Side-chain swaps in a minibinder against a bacterial SCP orthologue domain-containing protein

The target was a bacterial SCP orthologue domain-containing protein from Actinomycetota, or possibly one domain of it. Its binding site combined exposed strands, flanking loops and part of a helix, and was rich in arginine.

Target sequence: MVRTAVRFTLEELAERAPGRSVEIRVPPHGAVQAIEGPRHTRGTPPNVVETDGETWLGLVTGRIAWDEAVADGRVRASGERADLGGHVPFGPRFTG

The starting minibinder, 87 residues long: PNRPMSAEELDRFFDAVRELAERHGADLMVPGDSVYALFDKNDSVLAIDADKKGHPSIKRYIAEGISEEEYREIRREIKRIHEEVRQ

Backbone model:
Amino acid sequence: MVRTAVRFTLEELAERAPGRSVEIRVPPHGAVQAIEGPRHTRGTPPNVVETDGETWLGLVTGRIAWDEAVADGRVRASGERADLGGHVPFGPRFTG
Amino acid sequence: PNRPMSAEELDRFFDAVRELAERHGADLMVPGDSVYALFDKNDSVLAIDADKKGHPSIKRYIAEGISEEEYREIRREIKRIHEEVRQ
């Protein structure tokens, strides 16, 4: 259930904000690249967001604010462009 | 030396790890051109970072889908693949 929901919402983010500038990792459930911007070269990504499944679903649904999750360590954001604040929660067309 | 893996080395690394996954009946998910992968068998998942400070990093999340012996074998083979690719 959690794995399916995480994978679905990660794919939804990638559809809403297509690109390869940020890698979003939600181990063990899934990972995607998303968001318009400079593409990284093959290798270690310059912009990485890592979090757990409960936090990710909370961000997407609006139960958890992005800035709070970063400040309290529930999200690790690395890189200048690793900011999902404008992309989560998903808008009124999404009810997850 | 802790040099970053080249694109060619990463391609060879993940090609070999994908073959390993197939031999174990597992799925491998690699997002784009990343150093990161999820190795998924029977709800047992390993997160693999091909090049964390010059070494592969493997984190086990769910233990019940593979035996401790199978996990150790997979871990050893990933480390061997990394060493071979970087020769």

At the start, a binder loop running from Pro31 to Val35 lay against the target's strands and its Arg42 to Thr44 loop. The binder's own strands covered the target's surface around Pro27, Pro28, Gly30 and Ala31.

All the complexes described here were modelled, so structures and binding outcomes alike are predictions rather than measurements. Each variant was made from the best design so far, called the reference, and compared with it. Every swap was in the binder.

The first variant carried D51Q, and predicted binding was weaker. Asp51, on the binder's third strand, had only grazed the target's Thr44, and the glutamine version could not be placed reliably on the target. Losing a negative charge near an arginine-rich site may have mattered, but the contacts themselves offered no explanation.

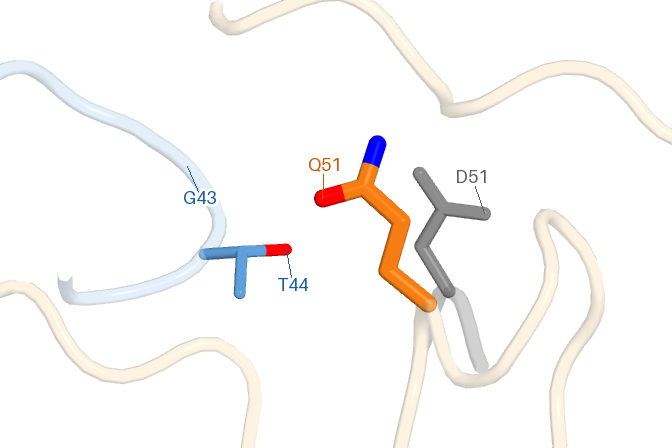
D51Q laid onto the reference pose, with the old side chain in gray, the new one in orange and the target's Gly43 and Thr44 in blue. Here and below, any dashes link polar atoms that lie close in one sampled model; the text follows the consensus of the predictions, so the two can differ.

Pairing D40S with D49T reduced predicted binding. Asp40, on the binder's second strand, had formed salt bridges with the target's Arg3 and Arg7, while Asp49, on the third, had just brushed the target's Arg25. No dependable complex emerged. A short, neutral serine cannot form salt bridges, which is a plausible cause, though the effects of the two swaps could not be separated.

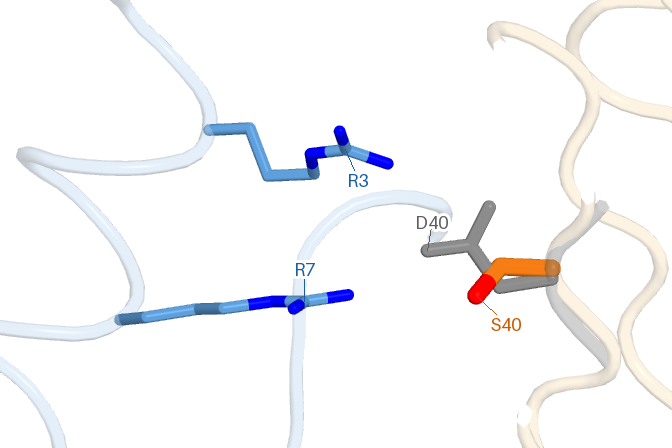
D40S laid onto the reference pose, beside the target's Arg3 and Arg7.

D33S and L38F together were predicted to be harmful. In the binder's loop, Asp33 had made a salt bridge with the target's Arg20 and met its Arg42 through packing and a backbone hydrogen bond. Leu38, on the binder's second strand, had rested on the target's Gly30. The variant's position was uncertain, and the lost charge, the bulkier ring or both could have been responsible.

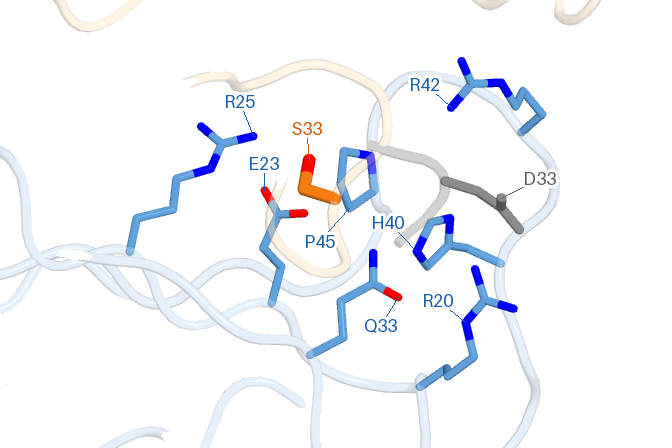
D33S overlaid on the reference pose, among target residues including Arg20, Glu23 and Arg42.

With V35N, predicted binding was stronger. Valine at this binder loop position had packed against the target's Gly43 and Thr44. Asparagine kept that packing and added a hydrogen bond to Thr44. Its amide can donate and accept hydrogen bonds, as valine's side chain cannot, and that probably suited this polar stretch of the target. The variant became the reference.

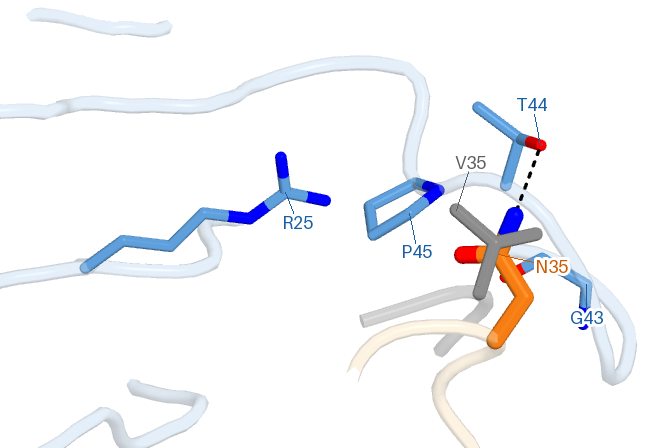
V35N with the target's Arg25, Gly43, Thr44 and Pro45.

I62M left predicted binding essentially unchanged. Ile62, on the binder's fourth strand, had sat against the target's Pro28. Methionine scarcely reached that ring, and the binder shifted on the target. The close fit of isoleucine therefore seemed dispensable, but the swap offered no advantage and was not kept.

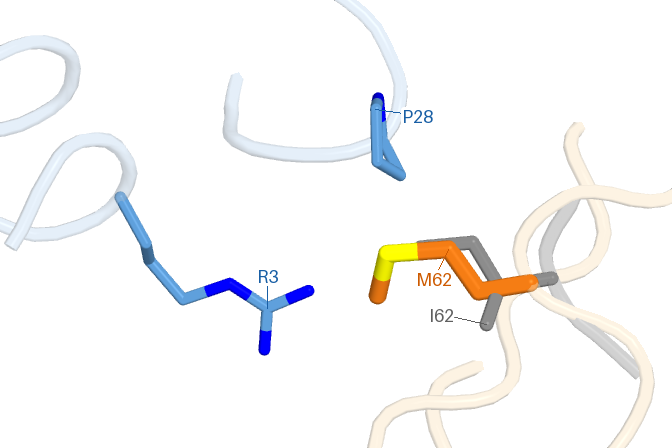
I62M near the target's Arg3 and Pro28.

The next variant combined D40E and A50I, and the modelled interface improved greatly. The binder's Glu40 kept the salt bridges to the target's Arg3 and Arg7, while position 50, on the third strand, had no lasting target contact as either alanine or isoleucine. Elsewhere, the binder's Asp49 gained a salt bridge with the target's Arg25, and Asp33 gained a hydrogen bond to the backbone of the target's Gly43. In exchange, the binder's Leu10 and Asn35 stopped packing against the target's Arg42 and Thr44, respectively, and the binder's Asp43 lost its bridge to Arg3.

Glutamate's extra reach may have let the binder settle differently, or isoleucine may have altered its internal packing, so neither swap could take the credit alone. Both were carried forward with V35N in the new reference.

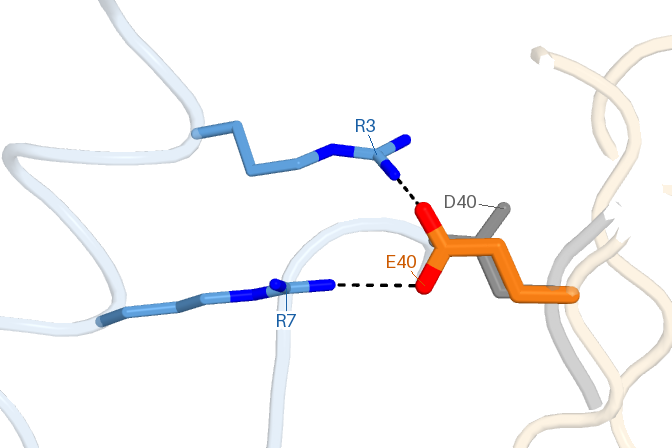
D40E with the target's Arg3 and Arg7.

G32S had a strongly negative predicted effect. Gly32, in the binder's loop, had made only glancing contact with the target's Gln33. Serine added a hydrogen bond to the target's Arg20 and a backbone hydrogen bond to Gln33, but its neighbors lost out. The binder's Pro31 gave up its packing against the target's Val32 and its backbone bond to Gln33, and Asp33 lost a bond to the target's Gly43 backbone. Glycine probably allowed a loop shape that even a small side chain disturbed.

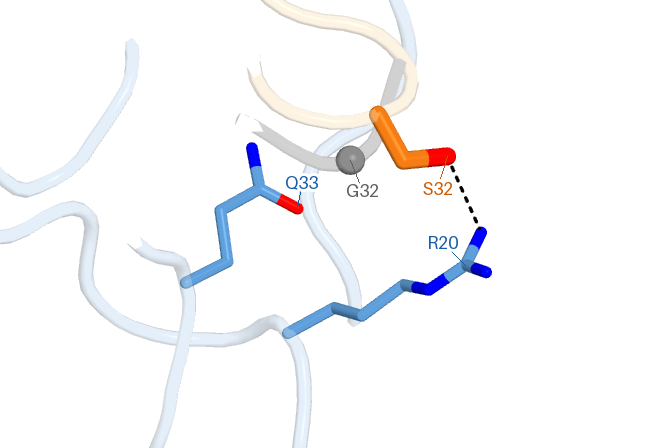
G32S beside the target's Arg20 and Gln33.

After Y36L, predicted binding was much weaker. Tyr36, on the binder's second strand, had lain against the target's Arg25 and Ala31, and the leucine variant found no convincing placement. An aromatic ring offers a broad, flat face for an arginine to rest on, which branched leucine apparently could not replace.

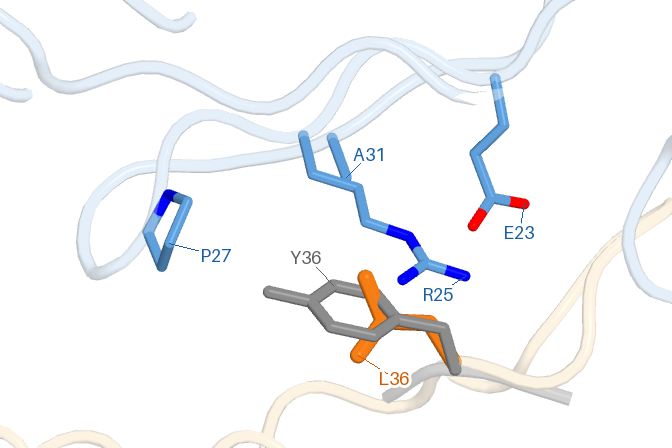
Y36L laid onto the reference pose, with the target's Glu23, Arg25, Pro27 and Ala31.

When S34F was combined with Y61W, the modelled interface deteriorated sharply. Ser34, in the binder's loop, had hydrogen-bonded to the target's Glu23 and Thr44, and Tyr61, on the fourth strand, had covered the target's Pro27 and Pro28. Phenylalanine lacks serine's hydroxyl and needs far more room, while tryptophan might have fitted the prolines less well. With no trustworthy complex to inspect, either swap could have been the cause.

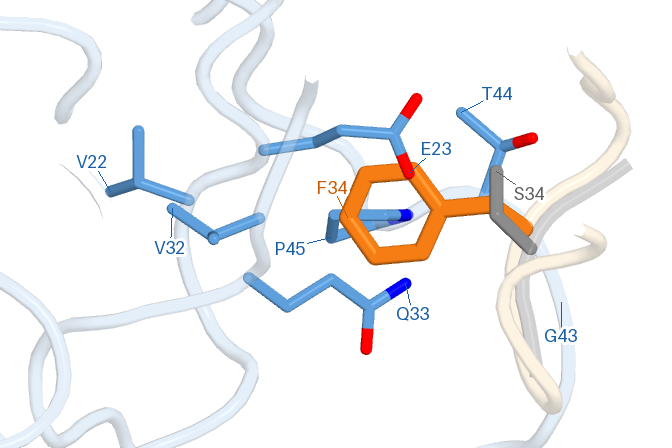
S34F overlaid on the reference pose, among target residues including Glu23, Gln33 and Thr44.

N35I was predicted to be harmful. The binder's Asn35 had been making a backbone hydrogen bond to the target's Thr44, whereas isoleucine packed against the target's Gly43, Pro45 and Pro46. The binder regained some contact with the target's Arg42, but its Pro31, Asp33 and Ser34 lost hydrogen bonds. As with valine earlier, a branched hydrophobic side chain seemed to support the loop's polar contacts less well than asparagine.

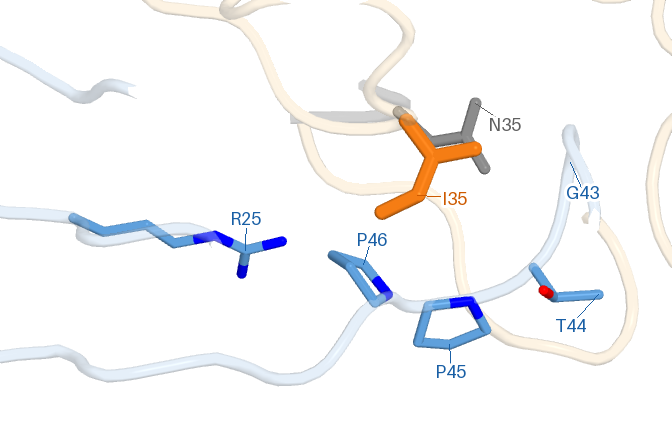
N35I with the target's Arg25 and the stretch from Gly43 to Pro46.

Predicted binding was greatly reduced by P31V together with D49E. Like the proline it replaced, the binder's Val31 packed against the target's Glu23, Ala31 and Val32, but it met the target's Gln33 through packing instead of a backbone hydrogen bond. Glu49 retained the salt bridge to the target's Arg25. Despite added contact with the target's Arg42, the binder's Asp33, Ser34 and Asn35 lost hydrogen bonds to the target's Gly43 and Thr44. Proline's rigid ring may have been holding the loop in shape, although the longer acid could also have displaced it.

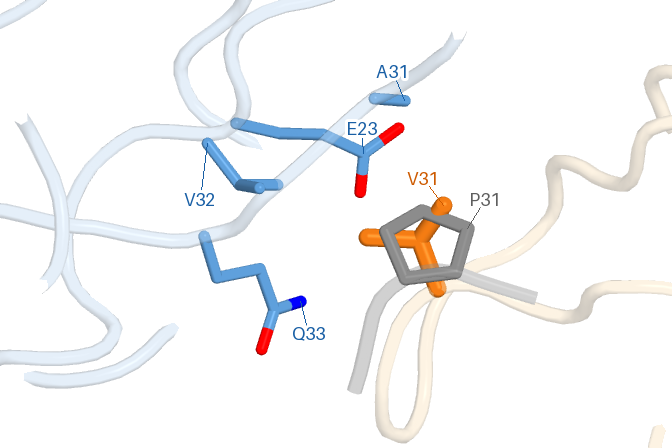
P31V against the target's Glu23, Ala31, Val32 and Gln33.

For Y36H, the predicted effect was strongly negative. Histidine still lay against the target's Arg25 but lost tyrosine's contact with the target's Ala31. The binder's loop also changed its contacts, with Asn35 gaining hydrogen bonds to the target's Gly43 and Thr44 as Asp33 and Ser34 lost bonds there. Taken with the leucine result, this suggested that the position needed a ring large enough to span both Arg25 and Ala31.

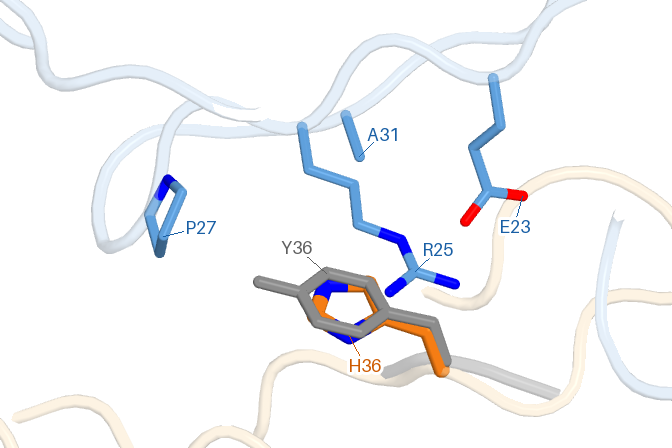
Y36H with the target's Glu23, Arg25, Pro27 and Ala31.

D33Q made predicted binding far weaker. In the reference, the binder's Asp33 formed salt bridges with the target's Arg20 and Arg42 and hydrogen-bonded to the backbone of its Gly43. Glutamine kept none of this, and the binder adopted a different pose, with a backbone hydrogen bond from Gln33 to the target's Gly62. A compact negative charge between the arginines appeared to anchor the loop, a reading that also fitted the earlier variant containing D33S.

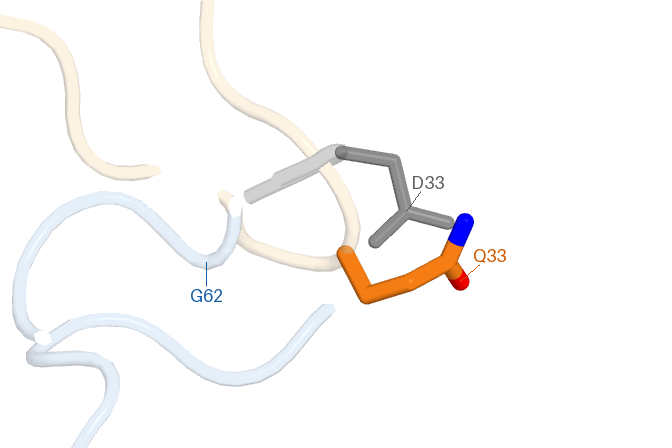
D33Q beside the target's Gly62, with the old binder laid onto the new pose.

Y36I and L38T, both on the second strand, were jointly predicted to be very harmful. The binder's Tyr36 and Leu38 had covered the target's Arg25, Ala31 and Gly30, and without them no reliable arrangement was found. The smaller replacements probably left that patch poorly filled. Since other swaps of Tyr36 had been very costly alone, threonine's share remained unclear.

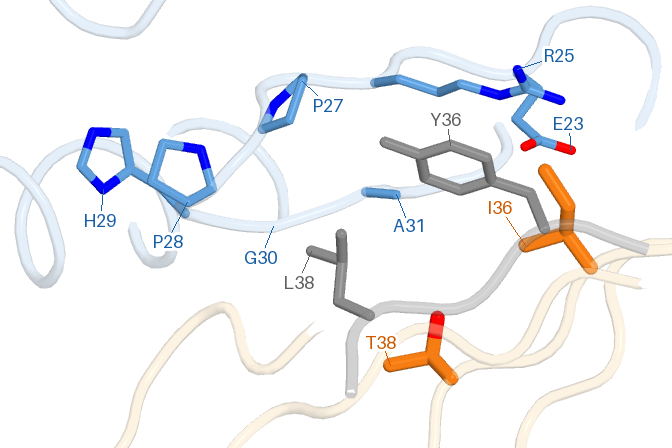
Y36I and L38T laid onto the reference pose, with target residues including Arg25, Gly30 and Ala31.

With P31L and D49Y, the modelled interface deteriorated badly. The binder's Leu31 preserved proline's packing but not its backbone hydrogen bond to the target's Gln33. Tyr49 lost the salt bridge to the target's Arg25 and found no stable partner. The binder's Leu10 and Gly32 picked up contacts, yet its loop again shed hydrogen bonds to the target's Gly43 and Thr44. Both variants that replaced Pro31 showed this loss, but both also changed Asp49, leaving the cause open.

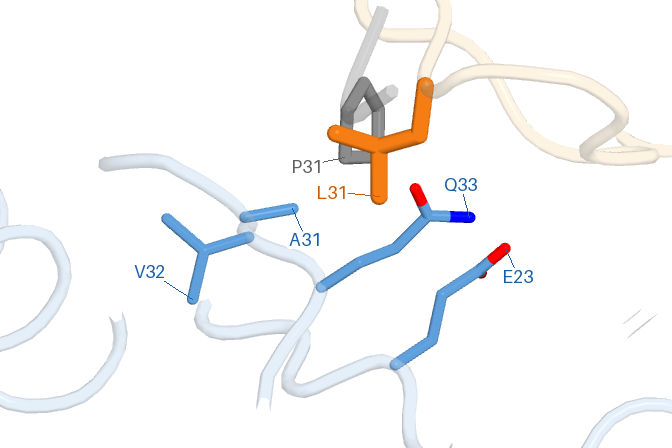
P31L against the target's Glu23, Ala31, Val32 and Gln33.

Combining D11E with G32L greatly reduced predicted binding. Asp11, on the binder's first helix, had formed a salt bridge with the target's Arg42, while Gly32 had lightly touched the target's Gln33. The variant could not be positioned with confidence. Because glutamate keeps the charge and even serine had been poorly tolerated at position 32, leucine was the likelier cause, though it was not tested alone.

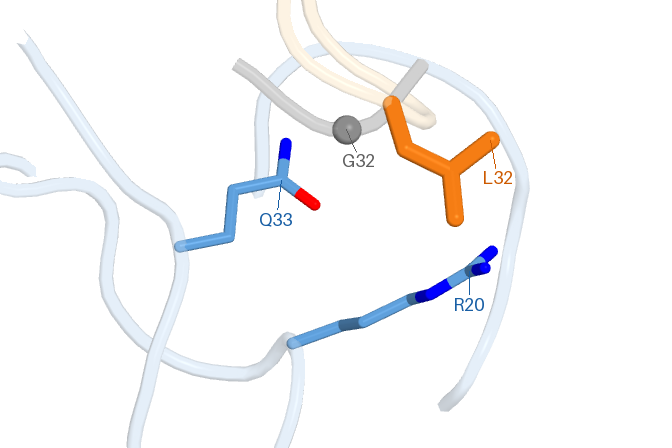
G32L overlaid on the reference pose, beside the target's Arg20 and Gln33.

The best design overall carried V35N, D40E and A50I. Its predicted binding was far stronger than that of the start, and its interface was modelled with confidence.

Final sequence: PNRPMSAEELDRFFDAVRELAERHGADLMVPGDSNYALFEKNDSVLAIDIDKKGHPSIKRYIAEGISEEEYREIRREIKRIHEEVRQ

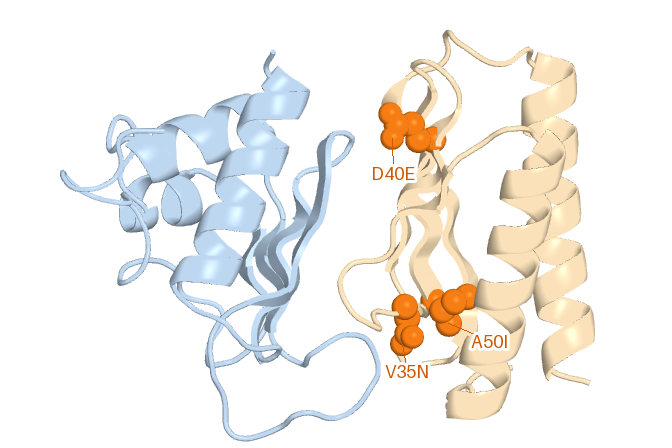
The whole final complex, with the target in pale blue, the binder in pale orange and the side chains that differ from the start as orange spheres.

Against this target, the predictions favored a binder that met the arginines with acids. The binder's Asp33 paired with the target's Arg20 and Arg42, Asp11 with Arg42, Asp49 with Arg25, and Glu40 with Arg3 and Arg7, though glutamate's advantage was seen only alongside Ile50. They also favored a large aromatic side chain, Tyr36, across the target's Arg25 and Ala31. Hydrophobic packing completed the interface, with the binder's Met29 and Leu38 over the target's Gly30, and the binder's Val45, Tyr61 and the more forgiving Ile62 around the target's Pro28.

In the binder's loop, the favored pattern was proline at 31, glycine at 32, aspartate at 33 and small polar side chains at 34 and 35, with the evidence for 31 and 34 coming only from paired swaps. The predictions argued against removing interface acids, shrinking Tyr36, adding a side chain at 32 or putting a branched hydrophobic residue at 35. They also argued against gaining a local contact at the expense of the loop's hydrogen bonds to the target's Gly43 and Thr44.